Client: The target is a nucleotidyltransferase domain-containing protein from Chloroflexota: MGDQATVEVTQVTEEDIQEMVRRIVAAANPVKVILFGSRARGAGRRGSDVDLLVIERDPVAQRQESVRLRRLLRDFKVPIDIVVMGQSFAERYWDIPGSVLYPAFREGKILYG

The starting antibody Fv, numbered sequentially along each chain, is: VH: QVQLQESGPGLVKPSQTLSLTCSFSGFSAGEDGFALGWIRQPSGKGLEWLAYIFWDDEKHYNPSLKSRLTISKDTSKNQVSLKITSVTAADTAVYFCARRDFHVLKYWGQGTLVTVSS VL: DIQMTQSTSSLSASVGDRVTITCRASQRIDKILAWYQQKPGKAVKLLIYYADNLQSGVPSRFSGSGSGTDYTLTISSLQQEDFATYFCQQLYGGLVTFGQGTKLEIK

The two are predicted to dock like this:
């Protein structure tokens, strides 16, 4: 009765992230995929969202596309947030504070592109 | 295939305006969201960024040269141009056109030499 | 302004050598750093972006590393075609600056 002490912690493996990217690339042929947020900063490994920025060629319906891509990844056991941006906007504003682009390019990990 | 080709006068006299043109193919300046710009290299020296222009006509200039530089584009001709006023011998260099993708200068022309001499 | 320093202007090496070229920023640049190869009469070629990502079509003997202020380009086994000038480039706050270049010469 004394040898049970481990609490199961949901973890996302590198292989999981690679599979997420493979599916996004196959479905969207993006310009870039960047991991951002707390996982990219090394600040929130356990149970944290997987935050992905997906830059696609114009034109793109950002909200509708993010829903489509999130659905492709719903079998993973971790919350996944997908932000979609068009290439023209991203190329113009990636180095200007005011959106997720700025921290994503500074603190993020380029996973594709 | 993305290609860029610089064209310039070869020789310019001091105090005149240097005009450069970059012709490009394989993409459109008005449609693809890239920035196009100019870099120069004096003989045996390092590279110096001059200016770039975005698809929406936003322009960025090297602050040390800003008062002498004008960048423009003509999307119907797939061309980007640079003017440098009041040139001196210090403006003698090879001038490169390049396409900027995010933080990188991904595609470069082969360069054109401009000599400022009396 | 951020200054980029390549303290070595010229290196001599032989085919098959492992070569490292360093680049130092005057302040932290968040890995917003690229490496380029320049040969006379040819267009400049992008090798490495975001400090350690290999550009498509670039041979795997090229690699990049570094963080903070110190960055390195490595050629693991030098080939005849690798004799060229190499320079780093950063972009911070919309301003592009380059290192002075390192010329890699045949020994």
């Amino acid at each position: 009765m004394g040898d049970q002490a481990t609490v199961e912690v949901t973890q996302v493996t590198e292989e999981d992230i690679q599979e997420m990217v493979r599916r996004i690339v196959a479905a969207a042929n993006p310009v870039k995929v960047i991991l951002f947020g707390s996982r990219a900063r090394g600040a929130g490994r356990r149970g944290s969202d997987v935050d992905l920025l997906v830059i696609e060629r114009d034109p793109v319906a950002q909200r509708q596309e993010s829903v489509r891509l999130r659905r492709l990844l719903r079998d993973f056991k971790v919350p996944i947030d997908i932000v979609v941006m068009g290439q023209s906007f991203a190329e113009r504003y990636w180095d200007i504070p005011g959106s997720v682009l700025y921290p994503a390019f500074r603190e993020g990990k380029i996973l594709y592109g | 295939q993305v290609q860029l080709q610089e064209s310039g006068p070869g020789l310019v006299k001091p105090s005149q305006t240097l005009s450069l043109t970059c012709s490009f193919s394989g993409f459109s300046a008005g449609e693809d969201g890239f920035a196009l710009g100019w870099i120069r290299q004096p003989s045996g020296k390092g590279l110096e960024w001059l200016a770039y222009i975005f698809w929406d006509d936003e322009k960025h200039y090297n602050p040390s040269l800003k008062s002498r530089l004008t960048i423009s584009k003509d999307t119907s001709k797939n061309q980007v141009s640079l003017k440098i006023t009041s040139v001196t011998a210090a403006d003698t260099a090879v001038y490169f056109c390049a396409r900027r993708d995010f933080h990188v200068l991904k595609y470069w022309g082969q360069g054109t030499l401009v000599t400022v001499s009396s | 302004d951020i200054q980029m320093t390549q303290s070595t202007s010229s290196l001599s090496a032989s085919v098959g050598d492992r070569v490292t070229i360093t680049c130092r920023a005057s302040q932290r640049i968040d890995k917003i750093l690229a490496w380029y190869q320049q040969k006379p009469g040819k267009a400049v070629k992008l090798l490495i972006y975001y400090a350690d990502n290999l550009q498509s079509g670039v041979p795997s003997r090229f690699s990049g590393s570094g963080s903070g202020t110190d960055y390195t380009l490595t050629i693991s086994s030098l080939q005849q075609e690798d004799f060229a000038t190499y320079f780093c480039q950063q972009l911070y706050g919309g301003l592009v600056t380059f290192g002075q270049g390192t010329k890699l010469e045949i020994k």

Consultant: Every structure and outcome here comes from computational prediction, and none from measurement.

Client: After heavy-chain F34Y, how well does this antibody bind?

Consultant: Probably far less well than before. Phe34, in CDR-H1, rests against target Gln87, but with tyrosine there is no reliable model of the complex. The only addition is a hydroxyl, so the site may lack the room or the hydrogen-bond partner it needs. The starting design remains the baseline.

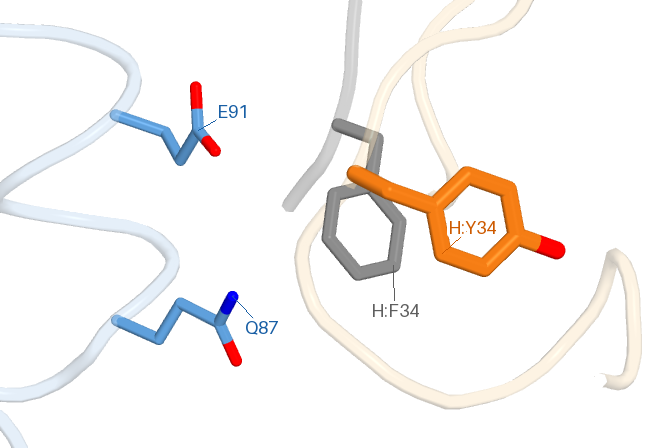
Heavy-chain F34Y beside target Gln87 and Glu91, with the old side chain gray, the new one orange and target residues blue. The close-ups each come from a single predicted structure, whose polar contacts are dashed; the text follows the consensus of the predictions, so the two can differ.

Client: Give a verdict on light-chain Y92H: tighter, looser or the same?

Consultant: Much tighter, by prediction, and this mutant becomes the baseline. Neither tyrosine nor histidine at this CDR-L3 position keeps a consistent contact with the target, so the contacts don't explain the gain.

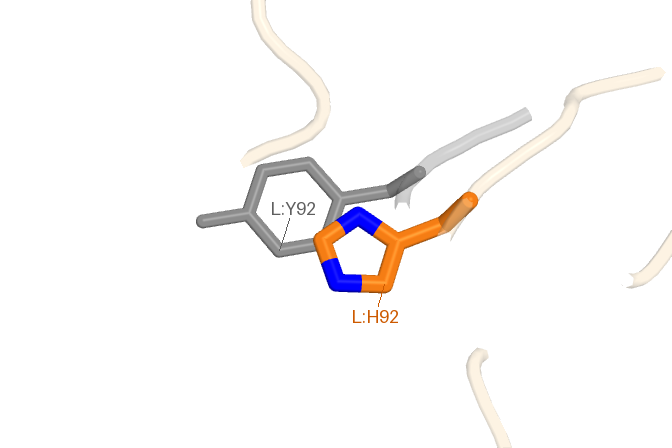
Light-chain Y92H, with no target residue near enough to draw.

Client: A mutant with heavy-chain F54Y, F102I and H103P plus light-chain V96L binds about as well as the baseline. True or false?

Consultant: False; it is predicted to bind far worse. In the baseline, heavy-chain Phe102 of CDR-H3 nestles among target Lys32, Ile55, Ala90, Glu91, Trp94 and Phe105, and hydrogen-bonds to Glu91 through its backbone. Heavy-chain His103 and Phe54 lie against target Trp94 and Arg92 respectively, while light-chain Val96 has no lasting contact. The mutant cannot be placed reliably. Removing the Phe102 ring and constraining the loop with proline are plausible causes, though neither is isolated.

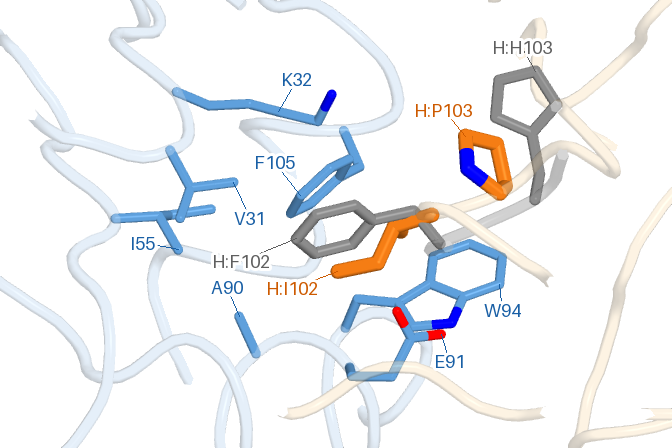
Heavy-chain F102I and H103P with target Ile55, Glu91, Trp94, Phe105 and their neighbours.

Client: Any binding benefit from heavy-chain F34L, F54M and F102L with light-chain Y49R?

Consultant: None; the set is a large predicted liability. Light-chain Tyr49, a framework residue, normally touches target Ile110 and Gly113 and hydrogen-bonds to the Gly113 backbone. Each mutation removes an aromatic ring at or near the interface, and no dependable binding arrangement emerges. Flexible replacements may fit poorly where flat rings sit.

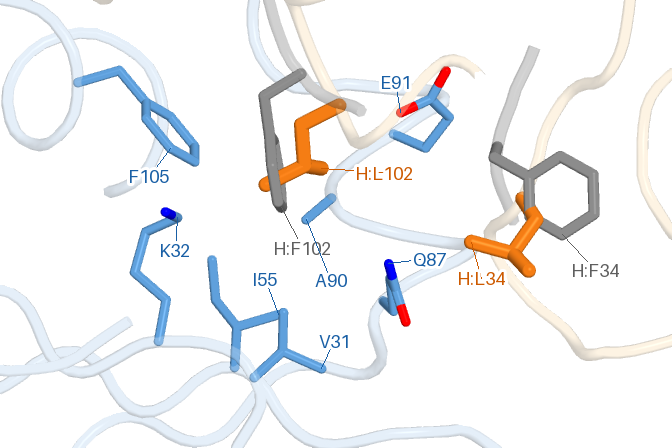
Heavy-chain F102L and F34L near target residues including Ile55, Gln87, Glu91 and Phe105.

Client: Does combining heavy-chain F34H, D56S and F102Y improve binding?

Consultant: No, predicted binding is far worse. Serine cannot keep the salt bridge from Asp56, in CDR-H2, to target Arg92. Tyrosine adds a hydroxyl to the closely surrounded ring at 102, and histidine makes position 34 more polar. Any of these could matter, but the mutant's placement is too uncertain to tell.

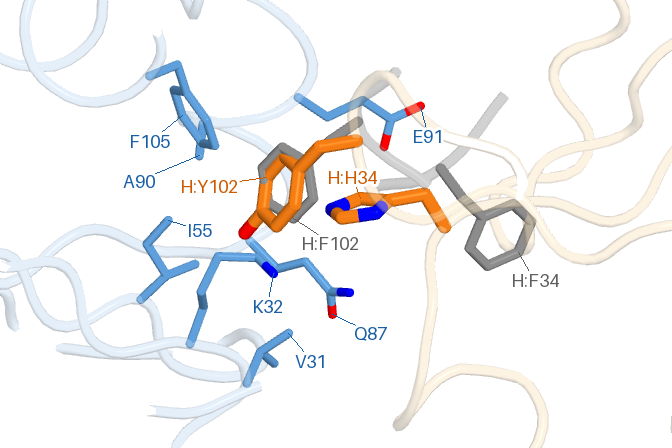
Heavy-chain F102Y and F34H near target residues including Lys32, Ile55, Gln87 and Glu91.

Client: How well does it bind after heavy-chain F102N with light-chain D30W and Y50H?

Consultant: Probably much less well. Heavy-chain Asn102 only grazes target Val31, Lys32 and Glu91. Light-chain Trp30 still meets target Arg106, but without aspartate's salt bridge. Light-chain His50 keeps contact with target Ile110 while losing tyrosine's packing against Phe105 and its hydrogen bonds to the Phe105 and Gly108 backbone. Heavy-chain Arg100 gains a salt bridge to target Glu91, apparently too little compensation.

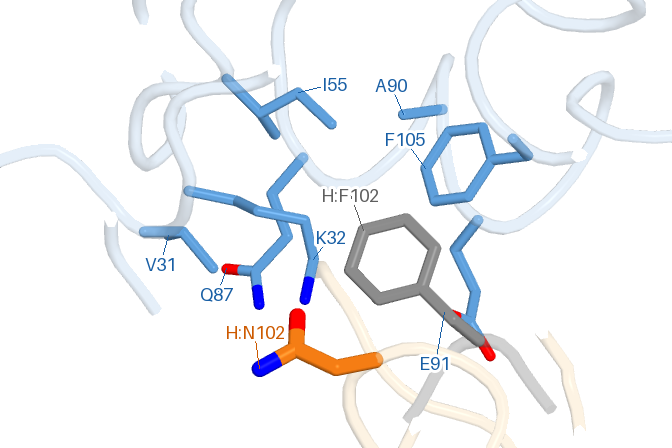
Heavy-chain F102N among target residues including Val31, Lys32, Ile55, Glu91 and Phe105.

Client: Tighter, looser or the same for heavy-chain E31T and H103F with light-chain D30Y?

Consultant: Tighter in the prediction, so all three enter the baseline. Heavy-chain Thr31 skims target Asp58 and Ser88 as glutamate does, but without putting a negative charge near the aspartate. Heavy-chain Phe103 offers target Trp94 a more hydrophobic ring than histidine. Light-chain Tyr30 gives up the salt bridge to target Arg106 yet stays against it, and aromatic faces often suit arginine. The credit cannot be divided.

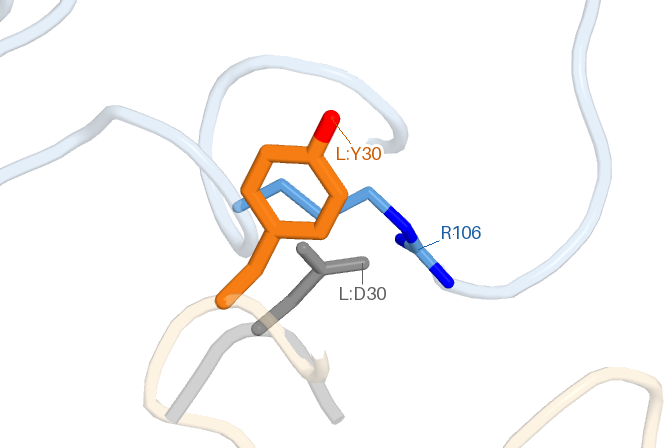
Light-chain D30Y beside target Arg106.

Client: True or false: heavy-chain H60Y, D101H and K106D with light-chain G93E leave binding about equal?

Consultant: False; this mutant is predicted to bind better and becomes the baseline. Heavy-chain Asp101 sits close to the like charge of target Glu91, whereas His101 hydrogen-bonds to that glutamate and packs against it. Relieved repulsion is an appealing explanation, though it isn't tested alone. Heavy-chain Tyr60 newly brushes target Arg92 and Ile96, light-chain 93 stays at the edge of target Asp95, and heavy-chain 106 has no regular contact either way.

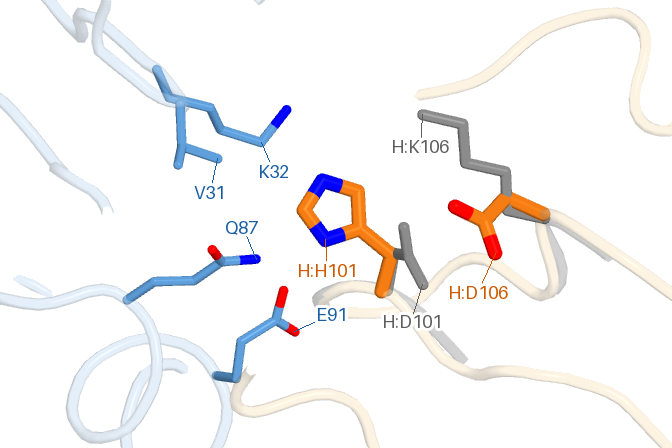
Heavy-chain D101H and K106D with target Val31, Lys32, Gln87 and Glu91.

Client: Is there any benefit from heavy-chain R100N?

Consultant: None; it is a severe liability in the model. Arg100 makes only glancing contact with target Glu91 and Trp94, yet asparagine leaves no trustworthy complex. Such light contacts don't account for that; perhaps arginine supports the shape of CDR-H3.

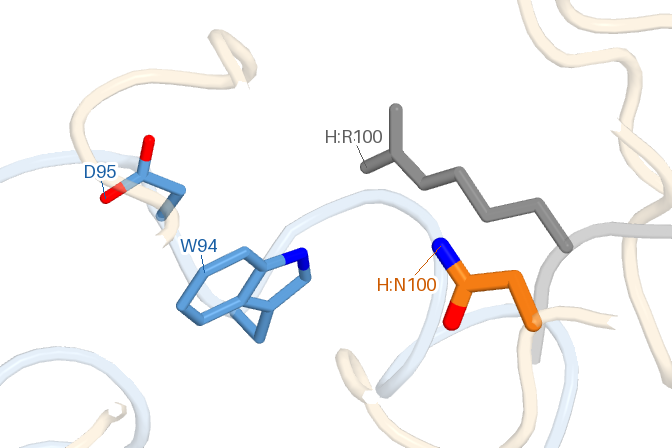
Heavy-chain R100N near target Trp94 and Asp95.

Client: Does heavy-chain G33R improve binding?

Consultant: No, it weakens predicted binding. Gly33 hardly reaches target Ser88 and Glu91, while arginine packs against and hydrogen-bonds to Gln87 and Ser88. However, heavy-chain Trp55 loses its hydrogen bond to the target Ser88 backbone. The added bulk may disturb the neighbouring fit by more than the new contacts repay.

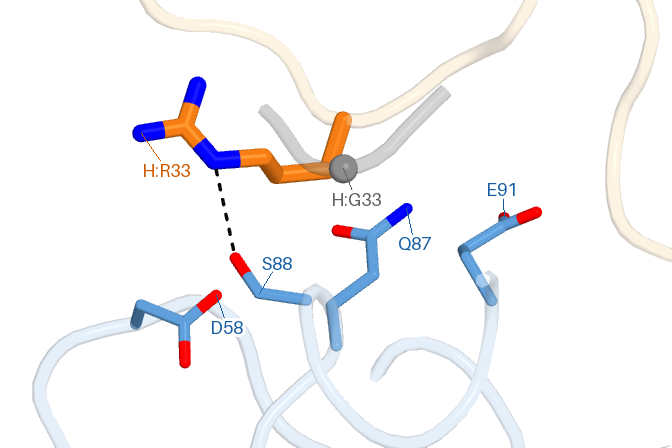
Heavy-chain G33R with target Asp58, Gln87, Ser88 and Glu91.

Client: With heavy-chain F102I alone, how well does it bind?

Consultant: Probably far less well. Isoleucine retains contact with target Glu91, Trp94 and Phe105 and even adds a backbone hydrogen bond to Trp94, but it loses phenylalanine's contacts with Lys32, Ile55 and Ala90. Light-chain Tyr49 also stops packing against target Gly113. This single mutation suggests that hydrophobicity is insufficient at 102, and that the pocket needs the ring's reach and shape.

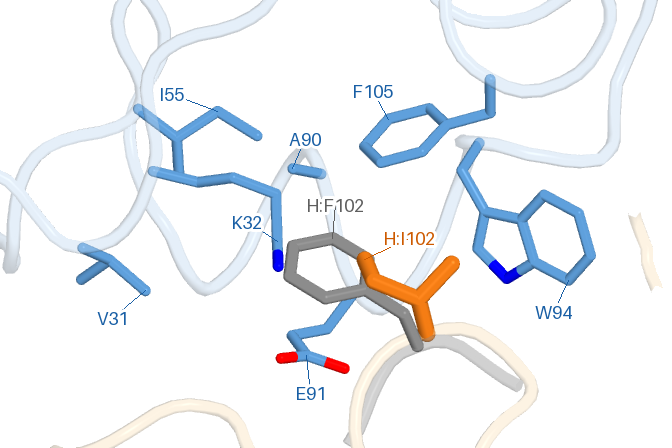
Heavy-chain F102I among target Val31, Lys32, Ile55, Ala90, Glu91, Trp94 and Phe105.

Client: What is the verdict on heavy-chain E58G and F103K with light-chain I32D and Y50L?

Consultant: Much looser, as modelled. In the baseline, heavy-chain Glu58 forms a salt bridge with target Arg92, and heavy-chain Phe103 and light-chain Ile32 both lean on target Trp94. The mutations remove that acid, replace those nonpolar groups with charged ones, and take away the hydrogen-bonding side chain of light-chain Tyr50. Each could hurt, but no credible arrangement remains to inspect.

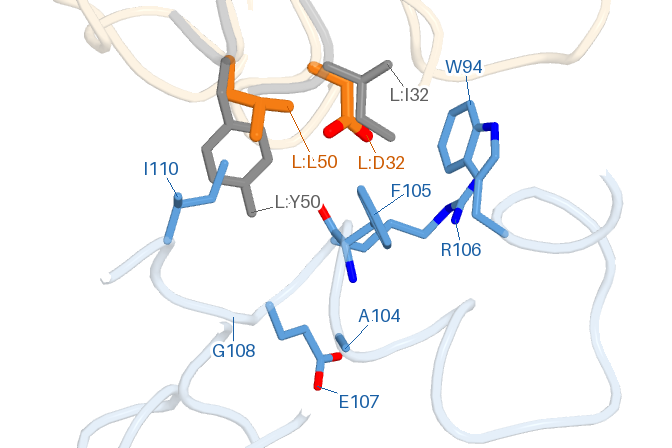
Light-chain Y50L and I32D, overlaid on the earlier design's pose, near target residues including Trp94, Phe105, Arg106 and Gly108.

Client: Heavy-chain Y60A and F102I with light-chain Y30R and G94D roughly match the baseline. True or false?

Consultant: False; expected binding is far worse. The mutant has no convincing position on the target. Heavy-chain F102I is already damaging alone and may be sufficient. Light-chain Arg30 and Asp94 could also place like charges near target Arg106 and Asp95, respectively, while heavy-chain Ala60 removes a ring with only marginal contacts.

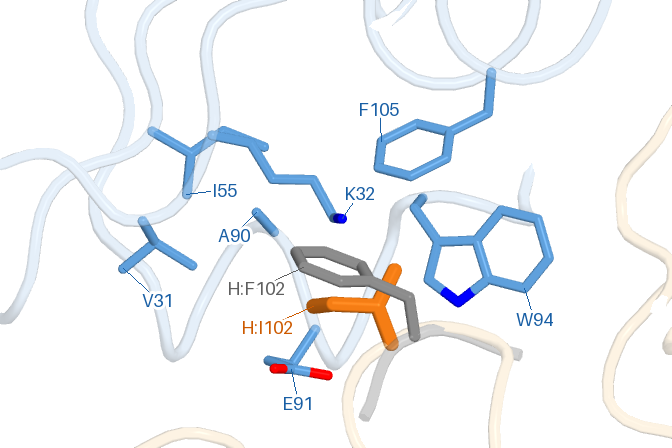
Heavy-chain F102I, overlaid on the earlier design's pose, with target Ile55, Glu91, Trp94, Phe105 and their neighbours.

Client: Any gain from heavy-chain Y60H and H101T with light-chain D52S?

Consultant: None; it is a predicted liability. Heavy-chain Thr101 keeps a hydrogen bond to target Glu91 but lacks histidine's packing, hinting that the ring contributes. Heavy-chain 60 also loses its faint contacts, and heavy-chain Trp55 its bond to target Ser88, so the cause is uncertain. Light-chain 52 has no persistent contact in either form.

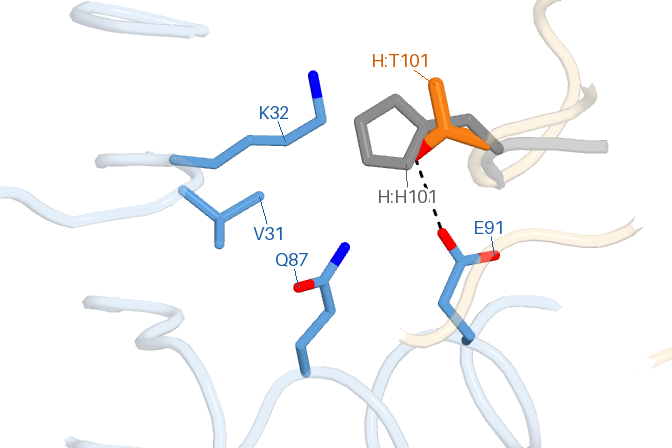
Heavy-chain H101T with target Val31, Lys32, Gln87 and Glu91.

Client: Does heavy-chain D56Y strengthen binding?

Consultant: No, computed binding is worse. Tyrosine lies against target Arg92 in place of aspartate's salt bridge. Heavy-chain Phe54 and Glu58 stop packing against that arginine, and heavy-chain Trp55 again loses its bond to target Ser88. The small acid seems to help hold the arginine where the rest of CDR-H2 can engage it.

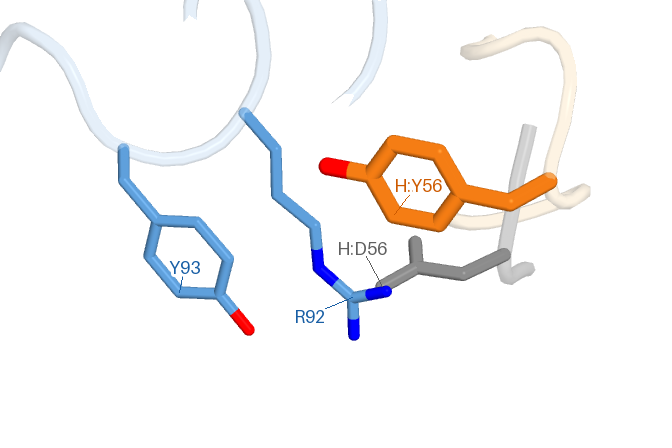
Heavy-chain D56Y beside target Arg92 and Tyr93.

Client: How does it bind after heavy-chain F34I, D56R and R100K with light-chain Y30L?

Consultant: Probably much more weakly. Heavy-chain Arg56 loses the salt bridge to target Arg92 and may repel it. Heavy-chain Lys100 loses arginine's light contacts, while heavy-chain Ile34 remains peripheral. Light-chain Leu30 still meets target Arg106, and light-chain Lys31 gains contacts with target Arg106 and Glu107, without rescuing the mutant.

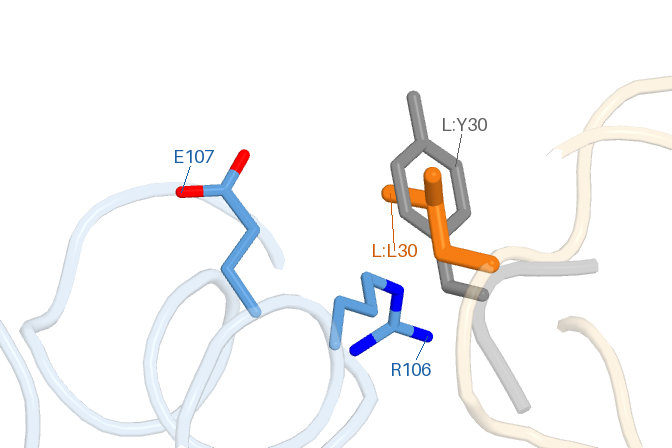
Light-chain Y30L beside target Arg106 and Glu107.

Client: Tighter, looser or unchanged with heavy-chain F34L plus light-chain Y50R and L91I?

Consultant: Far looser, by prediction. Light-chain Arg50 preserves the hydrogen bonds to the target Phe105 and Gly108 backbone but loses tyrosine's packing against Phe105. Light-chain Ile91 keeps target Trp94 and loses Asp95, while heavy-chain Leu34 presses more closely on target Glu91. The hydrogen bonds may be insufficient without the ring, although any of these mutations could be responsible.

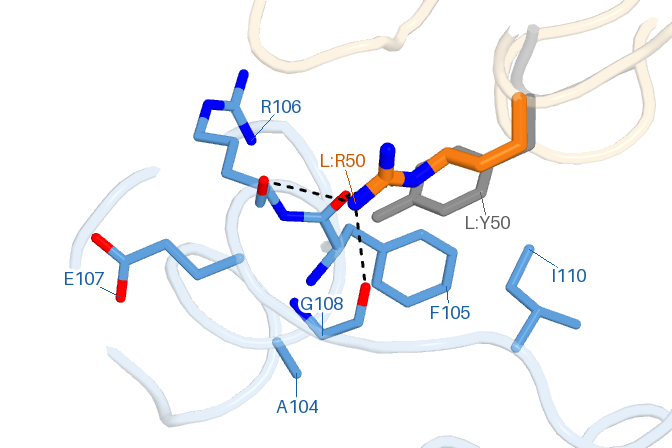
Light-chain Y50R with target Ala104, Phe105, Arg106, Glu107, Gly108 and Ile110.

Client: Which design is best overall?

Consultant: The baseline carrying heavy-chain E31T, H60Y, D101H, H103F and K106D with light-chain D30Y, Y92H and G93E. It has a confidently modelled interface and is predicted to bind far better than the start: VH: QVQLQESGPGLVKPSQTLSLTCSFSGFSAGTDGFALGWIRQPSGKGLEWLAYIFWDDEKYYNPSLKSRLTISKDTSKNQVSLKITSVTAADTAVYFCARRHFFVLDYWGQGTLVTVSS VL: DIQMTQSTSSLSASVGDRVTITCRASQRIYKILAWYQQKPGKAVKLLIYYADNLQSGVPSRFSGSGSGTDYTLTISSLQQEDFATYFCQQLHEGLVTFGQGTKLEIK

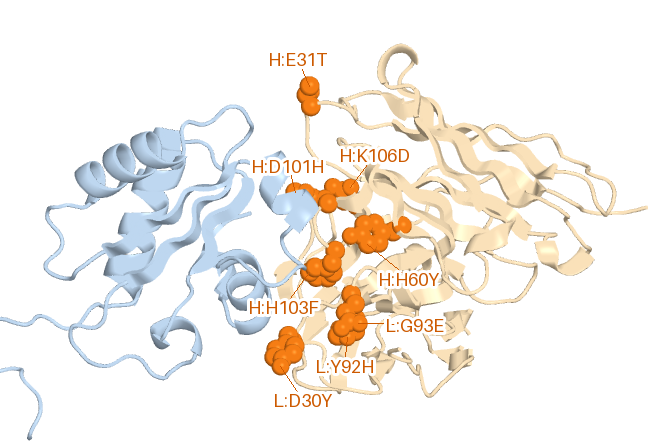
The whole final complex, with the target pale blue, the binder pale orange and side chains that differ from the start as orange spheres.

Client: What does this target want from a binder?

Consultant: The predictions favor phenylalanine at heavy-chain 102, reaching target Lys32, Ile55 and Ala90, with nonpolar side chains at heavy-chain 103 and light-chain 32 and 91 around target Trp94. They favor acids at heavy-chain 56 and 58 for target Arg92, supported by heavy-chain Phe54 and Trp55. Light-chain Tyr49 and Tyr50 combine packing with hydrogen bonds to the target backbone.

Heavy-chain His101 beside target Glu91 and light-chain Tyr30 against target Arg106 appear suitable, though both arrive alongside other mutations. Light-chain His92 and heavy-chain Phe34 and Arg100 are worth keeping despite little direct contact. On the heavy chain, the predictions argue against losing the ring at 102, adding a hydroxyl at 34, putting a bulky arginine at 33 or giving up the acid at 56.